Interviewer: The target is a FeoA family protein from Hippea, and the binder is an antibody Fv.

Target sequence: MKLTNGEVGKSYIVASIDGGCIAKDRILKLGIIPGSTITIKRKAPLRGPFMVEVNGSDVVLGRGIASKIAIVEIK

Starting design: VH: EVQLVESGGGLVQPGGSLRLSCAASGFTFSNHAIHWVRQAPGKGLEWVASIKPRYGTTYYADSVKGRFTISADTSKNTAYLQMNSLRAEDTAVYYCARLFGGSLLDYWGQGTLVTVSS VL: DIQMTQSPSSLSASVGDRVTITCRASQSGLIFAAWYQQKPGKAPKLLIYSNDYLQSGVPSRFSGSRSGTDFTLTISSLQPEDFATYYCQQYNRNPPTFGQGTKVEIK

Folding the sequences together gives this model.
Amino acid sequence: MKLTNGEVGKSYIVASIDGGCIAKDRILKLGIIPGSTITIKRKAPLRGPFMVEVNGSDVVLGRGIASKIAIVEIK
Amino acid sequence: EVQLVESGGGLVQPGGSLRLSCAASGFTFSNHAIHWVRQAPGKGLEWVASIKPRYGTTYYADSVKGRFTISADTSKNTAYLQMNSLRAEDTAVYYCARLFGGSLLDYWGQGTLVTVSS
Amino acid sequence: DIQMTQSPSSLSASVGDRVTITCRASQSGLIFAAWYQQKPGKAPKLLIYSNDYLQSGVPSRFSGSRSGTDFTLTISSLQPEDFATYYCQQYNRNPPTFGQGTKVEIK
């Protein structure tokens, strides 16, 4: 599933990063890679941006970038 | 340039204590988790403990739970490892390393040697 | 806990050789591996992450791959500076765990 479908308060593992080289480079520069743990802290309403925790810090992601991040649940 | 410098290693008797320091520079300290990883002489790498300085969240390997305490002082850009009730099997070079992308360790210090011997 | 078992534990090779090191995870499922190089008296240096992503500044002769529970580091043409010990690490399952290391020696 995509990060945009994740639940606030839950943590996930990044399974893959979709999209072209430019999008992948932007996501990698935010410190998000396949194998990262990412926690959704906030979703702005009405298709607004996401606040997530990654690498021990909070990061704001637009929905466009968030839609390119595939996630799986941590068991 | 990102740098991590460990200090505080030395010779200690079994049952003794040491505090290791990991001084960080060249990056925003509170934005990265810090890990301690140790390497016994002639052996491989073993993760020991982690801290997220922004939140104060800590994690420990089962082999050190109850004996070791990791902490951080963000005003000094420094992480610490308090090691109590030391045993011979704790003898190792102790590295601190910076988290990147999950539990990856992209920058490492040079290490500090802890020897636990009578 | 996920155990990472490296093979071989050591190997001897000549400059120009293709070298392959394998790391096997003790469990199946979603696992991501990293590879580190360590020279005597030095700290480990990250080479490969997310199974096959090359860390910035690492020569393109290094590559990584995964097949099932086997993770592989390949050096396509060994150079004199590549003689070192190599470690794999799985990093997305708690606790993070390292392989026992593979020493690559000059023949």
């Amino acid at each position: 599933m995509k990060l945009t479908n994740g639940e606030v308060g839950k943590s996930y593992i990044v399974a893959s990063i979709d999209g072209g080289c430019i999008a992948k480079d932007r996501i990698l520069k935010l410190g998000i890679i396949p194998g990262s743990t990412i926690t959704i802290k906030r979703k702005a309403p009405l298709r607004g941006p996401f606040m997530v925790e990654v690498n021990g810090s909070d990061v704001v992601l637009g929905r466009g970038i968030a839609s390119k991040i595939a996630i799986v649940e941590i068991k | 340039e990102v740098q991590l410098v460990e200090s505080g290693g030395g010779l200690v008797q079994p049952g003794g204590s040491l505090r290791l320091s990991c001084a960080a520079s060249g990056f925003t300290f509170s934005n990265h988790a810090i890990h301690w990883v140790r390497q016994a002489p002639g052996k491989g790498l073993e993760w020991v403990a982690s801290i997220k300085p922004r939140y104060g969240t800590t994690y420990y390997a089962d082999s050190v739970k109850g004996r070791f305490t990791i902490s951080a002082d963000t005003s000094k850009n420094t992480a610490y490892l308090q090691m109590n009730s030391l045993r011979a099997e704790d003898t190792a070079v102790y590295y601190c390393a910076r988290l990147f992308g999950g539990s990856l360790l992209d920058y490492w210090g040079q290490g500090t040697l802890v020897t636990v011997s009578s | 806990d996920i155990q990472m078992t490296q093979s071989p534990s050591s190997l001897s090779a000549s400059v120009g050789d293709r070298v392959t090191i394998t790391c096997r995870a003790s469990q199946s499922g979603l696992i991501f591996a990293a590879w580190y190089q360590q020279k005597p008296g030095k700290a480990p240096k990250l080479l490969i992450y997310s199974n096959d992503y090359l860390q910035s500044g690492v020569p393109s002769r290094f590559s990584g791959s995964r097949s099932g529970t086997d993770f592989t580091l390949t050096i396509s043409s060994l150079q004199p500076e590549d003689f070192a010990t190599y470690y794999c690490q799985q990093y997305n399952r708690n606790p993070p765990t390292f392989g026992q290391g593979t020493k690559v020696e000059i023949k």

Where do they meet?

Designer: Mainly at two target stretches, Gly31 to Gly35 and Glu53 to Asp58. Numbering is sequential along each chain. All structures and outcomes here are computed predictions, not measurements.

Interviewer: The first round puts glutamate in place of light-chain Phe32, which rests against target Ala15, Pro34 and Gly35. Is that likely to hurt the interaction?

Designer: Yes, it is predicted to, so phenylalanine stays. Glutamate finds no steady contact, probably because a charge suits this nonpolar patch poorly.

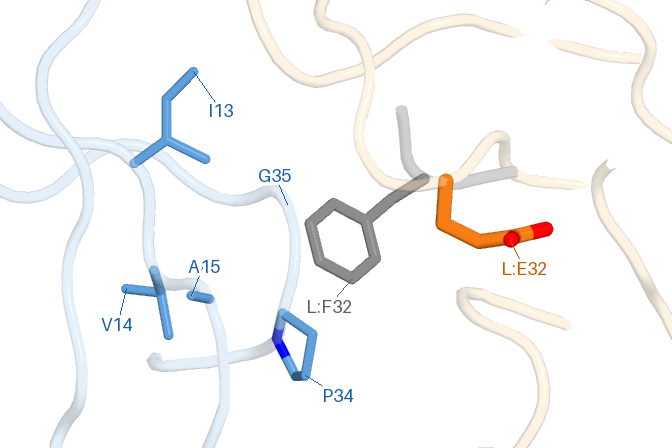
Glutamate (orange) in place of light-chain Phe32 (gray), with target Ala15, Pro34 and Gly35 (blue). Throughout, dashed lines are the polar contacts of just the one model drawn; a bond that most other predictions lack is treated as absent in the text.

Interviewer: Heavy-chain His32 only grazes target Asn55. With tyrosine in its place, would the binder lose grip?

Designer: No, its modelled grip stays about the same, and histidine remains. Tyrosine also just grazes that residue, so the larger ring seems to add little.

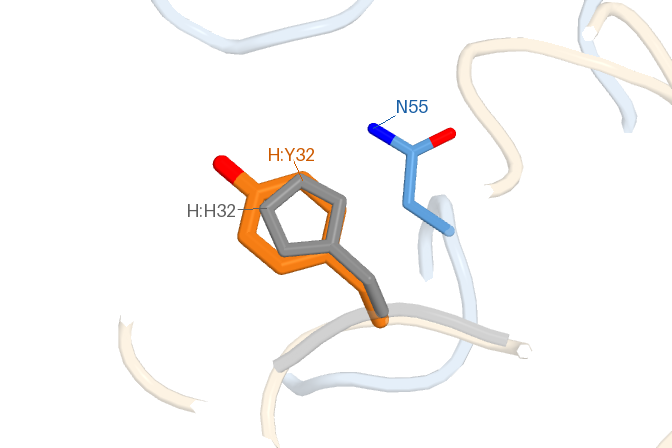
Tyrosine in place of heavy-chain His32, with target Asn55.

Interviewer: Heavy-chain Leu99, in CDR-H3, lies against target Asn55. How would glutamine fare in its place?

Designer: Better, by prediction, so it carries forward. Glutamine only brushes that asparagine, and the contacts don't explain the gain. A polar side chain may simply be more comfortable beside an amide.

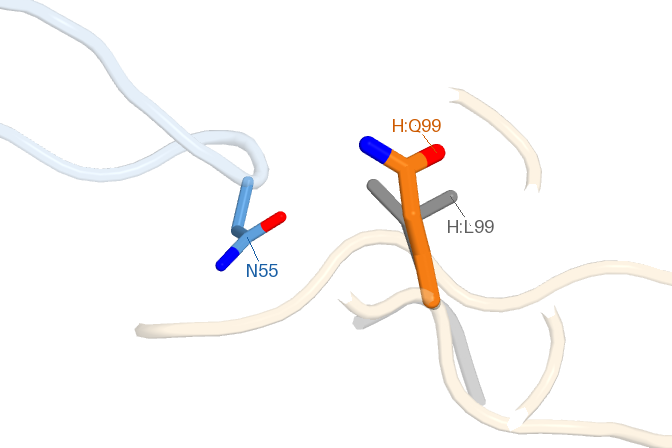
Glutamine in place of heavy-chain Leu99, with target Asn55.

Interviewer: Heavy-chain Tyr55 hydrogen-bonds to target Lys41 and Asp58 and touches Glu53 and Gly56. Where does histidine in its place stand against the best design so far?

Designer: Behind in predicted binding, so it is dropped. Histidine bonds to target Glu53 and the Gly56 backbone instead, while heavy-chain Lys52 loses its salt bridge to that glutamate. The shorter ring probably cannot reach tyrosine's hydrogen-bond partners.

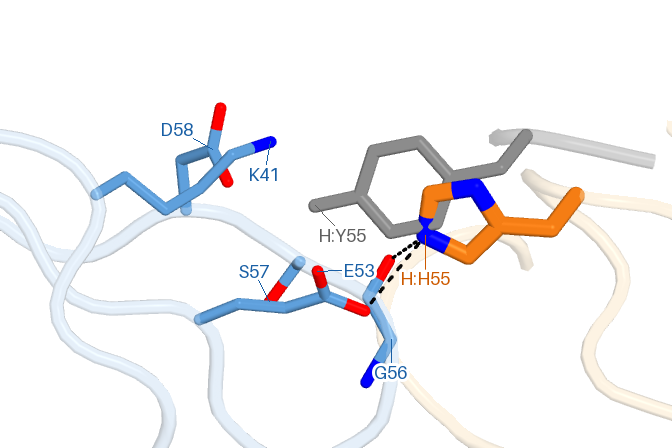
Histidine in place of heavy-chain Tyr55, with target Lys41, Glu53, Gly56 and Asp58.

Interviewer: Heavy-chain Asn31 hydrogen-bonds to target Ser57. Would lysine in its place hurt?

Designer: No, the predicted interaction is much the same, and asparagine stays. Lysine touches the serine without bonding, while heavy-chain Arg54 gains a salt bridge to target Asp58. The changes may cancel.

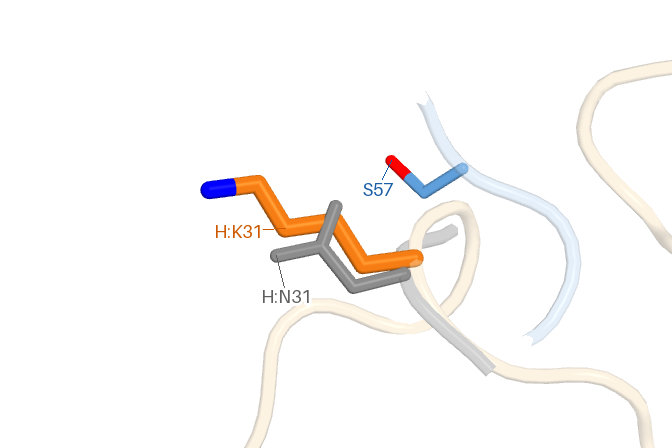
Lysine in place of heavy-chain Asn31, with target Ser57.

Interviewer: Heavy-chain Phe100 sits against target Gly31 and Ile33. Would isoleucine in its place cost any grip?

Designer: Yes, the grip is expected to loosen, so phenylalanine is kept. Isoleucine merely skims target Gly31 and Asn55, apparently lacking the ring's reach and broad face.

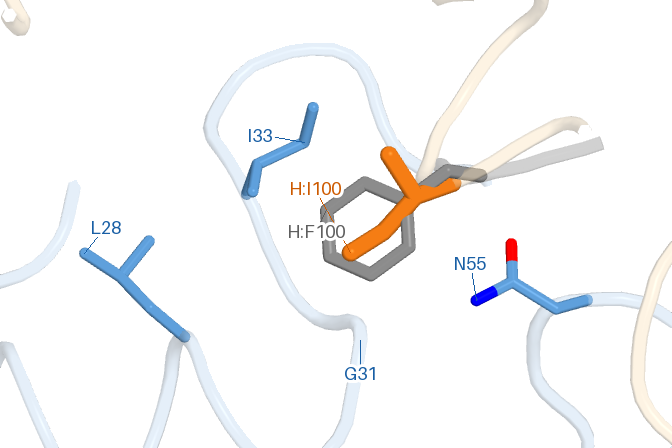
Isoleucine in place of heavy-chain Phe100, with target Gly31, Ile33 and Asn55.

Interviewer: The backbone of heavy-chain Gly101 hydrogen-bonds to target Asn55. How would alanine fare in its place?

Designer: Far worse in the predictions, and it is discarded. Alanine touches target Ile33 but loses that bond, and heavy-chain Phe100 leaves target Gly31. The loop may need glycine's small size or backbone freedom.

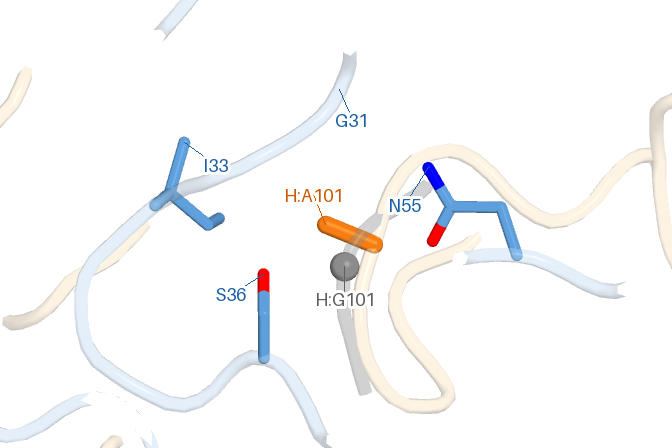
Alanine in place of heavy-chain Gly101, with target Gly31, Ile33 and Asn55.

Interviewer: Where does leucine in place of that same hydrogen-bonding glycine stand?

Designer: Far behind in computed binding, so glycine stays. Leucine contacts target Gly31 and Ile33, but the bond goes, as do those from heavy-chain Asn31 and Ala33. Added nonpolar contact seems a poor trade for them.

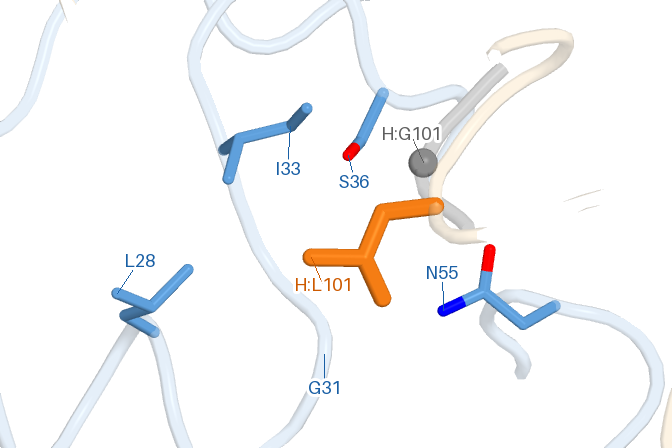
Leucine in place of heavy-chain Gly101, with target Gly31, Ile33 and Asn55.

Interviewer: Light-chain Tyr91, in CDR-L3, covers target Ile33 and Gly35 and hydrogen-bonds to the Pro34 backbone. Is aspartate in its place likely to hurt?

Designer: Yes, predicted binding weakens, and the replacement is dropped. Aspartate keeps only a glancing contact with target Gly35. It is probably too short and too polar for this surface.

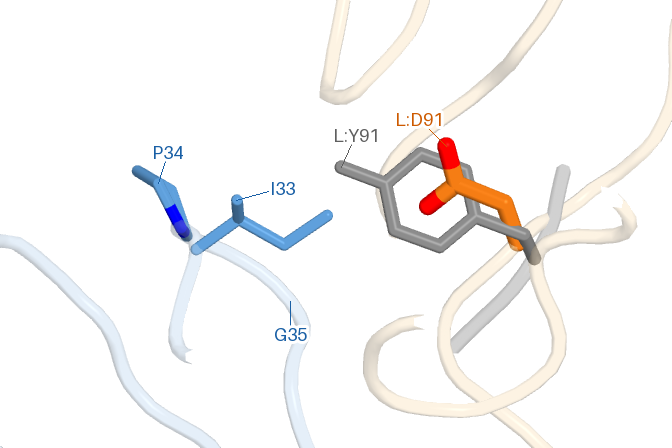
Aspartate in place of light-chain Tyr91, with target Ile33, Pro34 and Gly35.

Interviewer: Heavy-chain Gln99 brushes target Asn55. Would histidine in its place loosen the grip?

Designer: No, the modelled grip is about equal, so glutamine remains. Histidine sits more fully against the asparagine. Its matching glutamine fits a preference for polar residues here.

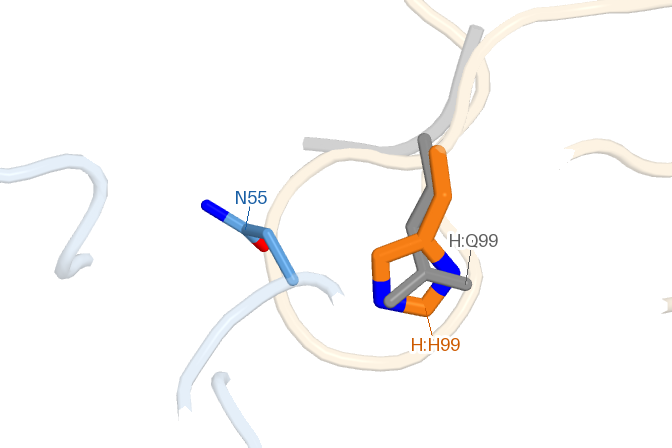
Histidine in place of heavy-chain Gln99, with target Asn55.

Interviewer: Heavy-chain Gly102 makes only faint contact with target Gly35, Ser36 and Thr37. How would serine in its place fare against the best design so far?

Designer: It is predicted to do better, and is kept alongside heavy-chain Gln99. Serine nestles against target Ser36 and Thr37 and hydrogen-bonds to both. A small polar side chain probably suits this strand, though contacts also shift around target Ser57.

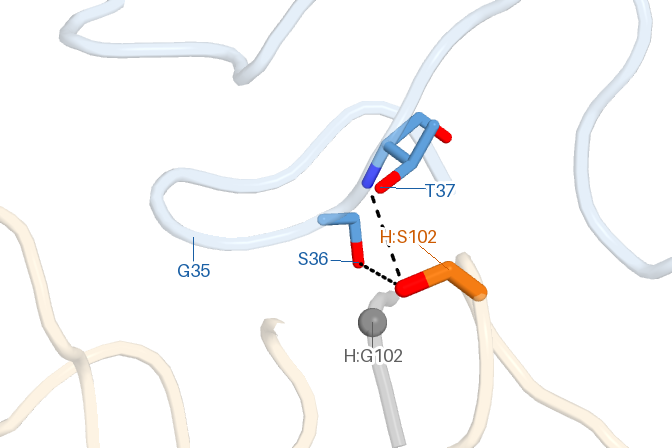
Serine in place of heavy-chain Gly102, with target Gly35, Ser36 and Thr37.

Interviewer: Light-chain Phe32 now rests on target Pro34 and Gly35. Where does tyrosine in its place stand?

Designer: About level in predicted binding, so phenylalanine stays. Tyrosine covers the same residues. Given glutamate's result, the ring seems to be what counts.

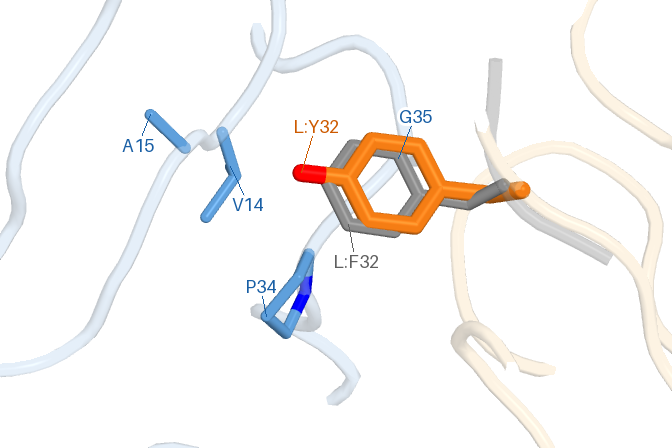
Tyrosine in place of light-chain Phe32, with target Pro34 and Gly35.

Interviewer: With serine next door, heavy-chain Gly101 bonds to target Asn55, including backbone to backbone. Would alanine in its place hurt in this setting?

Designer: Yes, the predicted loss is large, and glycine stays. Alanine again meets target Ile33, while both this position and heavy-chain Ala33 lose their bonds to target Asn55. The loop still appears unable to accommodate a methyl group here.

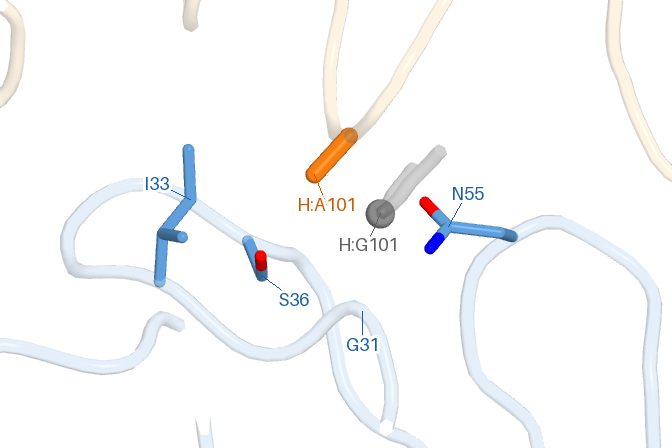
Alanine in place of heavy-chain Gly101, with target Ile33, Ser36 and Asn55.

Interviewer: Heavy-chain Tyr55 still bonds to target Lys41 and Asp58, and lies along Glu53 and Ser57. With lysine in its place, would the binder lose grip?

Designer: Yes, the computed grip loosens greatly, so tyrosine remains. Lysine hardly reaches target Gly56, and several CDR-H1 contacts vanish. Despite the nearby acids, a flexible positive side chain apparently cannot stand in for the ring and hydroxyl.

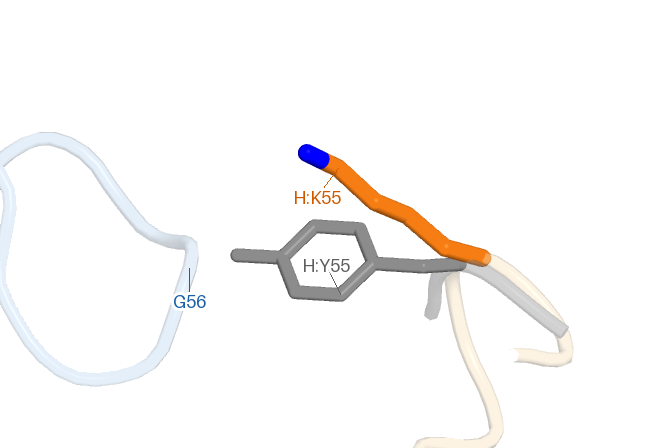
Lysine in place of heavy-chain Tyr55, with target Gly56 and the old binder laid onto the new pose.

Interviewer: Light-chain Tyr49, in the framework, leans on target Ile33. How would valine fare in its place?

Designer: On par, by prediction, and it isn't adopted. Valine scarcely reaches that isoleucine, and light-chain Ser50 loses hold of target Pro34. The contacts don't explain why this costs so little.

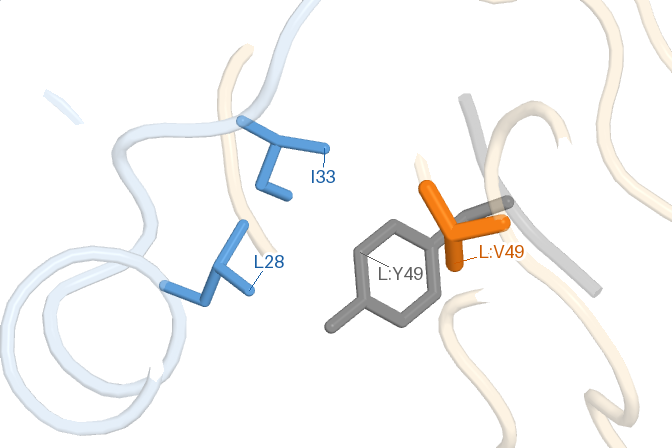
Valine in place of light-chain Tyr49, with target Leu28 and Ile33.

Interviewer: Light-chain Tyr91 now touches target Ile33, Gly35 and Ser36 and bonds to the Pro34 backbone. Where does methionine in its place stand?

Designer: Ahead in predicted binding, so it is kept. Methionine contacts only target Ile33, but heavy-chain Phe100 gains target Lys29 and Leu30, and light-chain Leu30 gains target Ala15. Unlike aspartate, it preserves nonpolar contact, and its flexibility may let nearby loops settle.

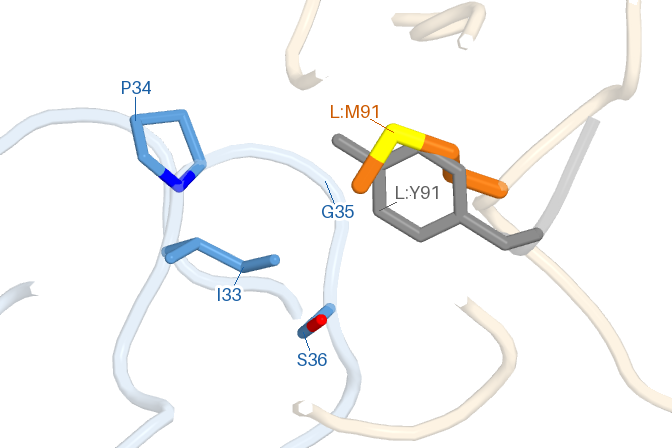
Methionine in place of light-chain Tyr91, with target Ile33, Pro34, Gly35 and Ser36.

Interviewer: Which design is best overall?

Designer: The one with glutamine in place of heavy-chain Leu99, serine in place of heavy-chain Gly102 and methionine in place of light-chain Tyr91. It is predicted to be far better than the start, with a confidently modelled interface.

Final design: VH: EVQLVESGGGLVQPGGSLRLSCAASGFTFSNHAIHWVRQAPGKGLEWVASIKPRYGTTYYADSVKGRFTISADTSKNTAYLQMNSLRAEDTAVYYCARQFGSSLLDYWGQGTLVTVSS VL: DIQMTQSPSSLSASVGDRVTITCRASQSGLIFAAWYQQKPGKAPKLLIYSNDYLQSGVPSRFSGSRSGTDFTLTISSLQPEDFATYYCQQMNRNPPTFGQGTKVEIK

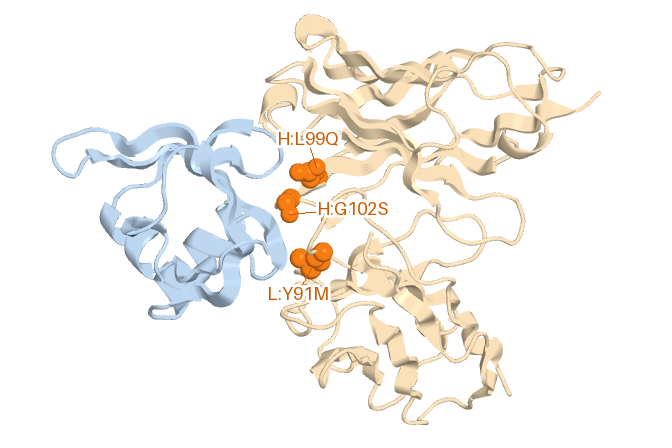
The final complex, with the target pale blue, the binder pale orange and the changed side chains as orange spheres.

Interviewer: What does this target want from a binder?

Designer: Around target Ile33 and Pro34, the predictions favor nonpolar cover: phenylalanine at heavy-chain 100, an aromatic ring at light-chain 32 and methionine at light-chain 91. For the polar surface, they favor heavy-chain Tyr55 spanning target Lys41 and Asp58, glutamine or histidine at heavy-chain 99, heavy-chain Gly101 offering its backbone to target Asn55, and heavy-chain Ser102 against target Ser36 and Thr37.

Heavy-chain 31 and 32 and light-chain 49 tolerate the replacements tried. The predictions argue against acidic residues on the nonpolar patch, isoleucine at heavy-chain 100, histidine or especially lysine at heavy-chain 55, and even a small side chain at heavy-chain 101.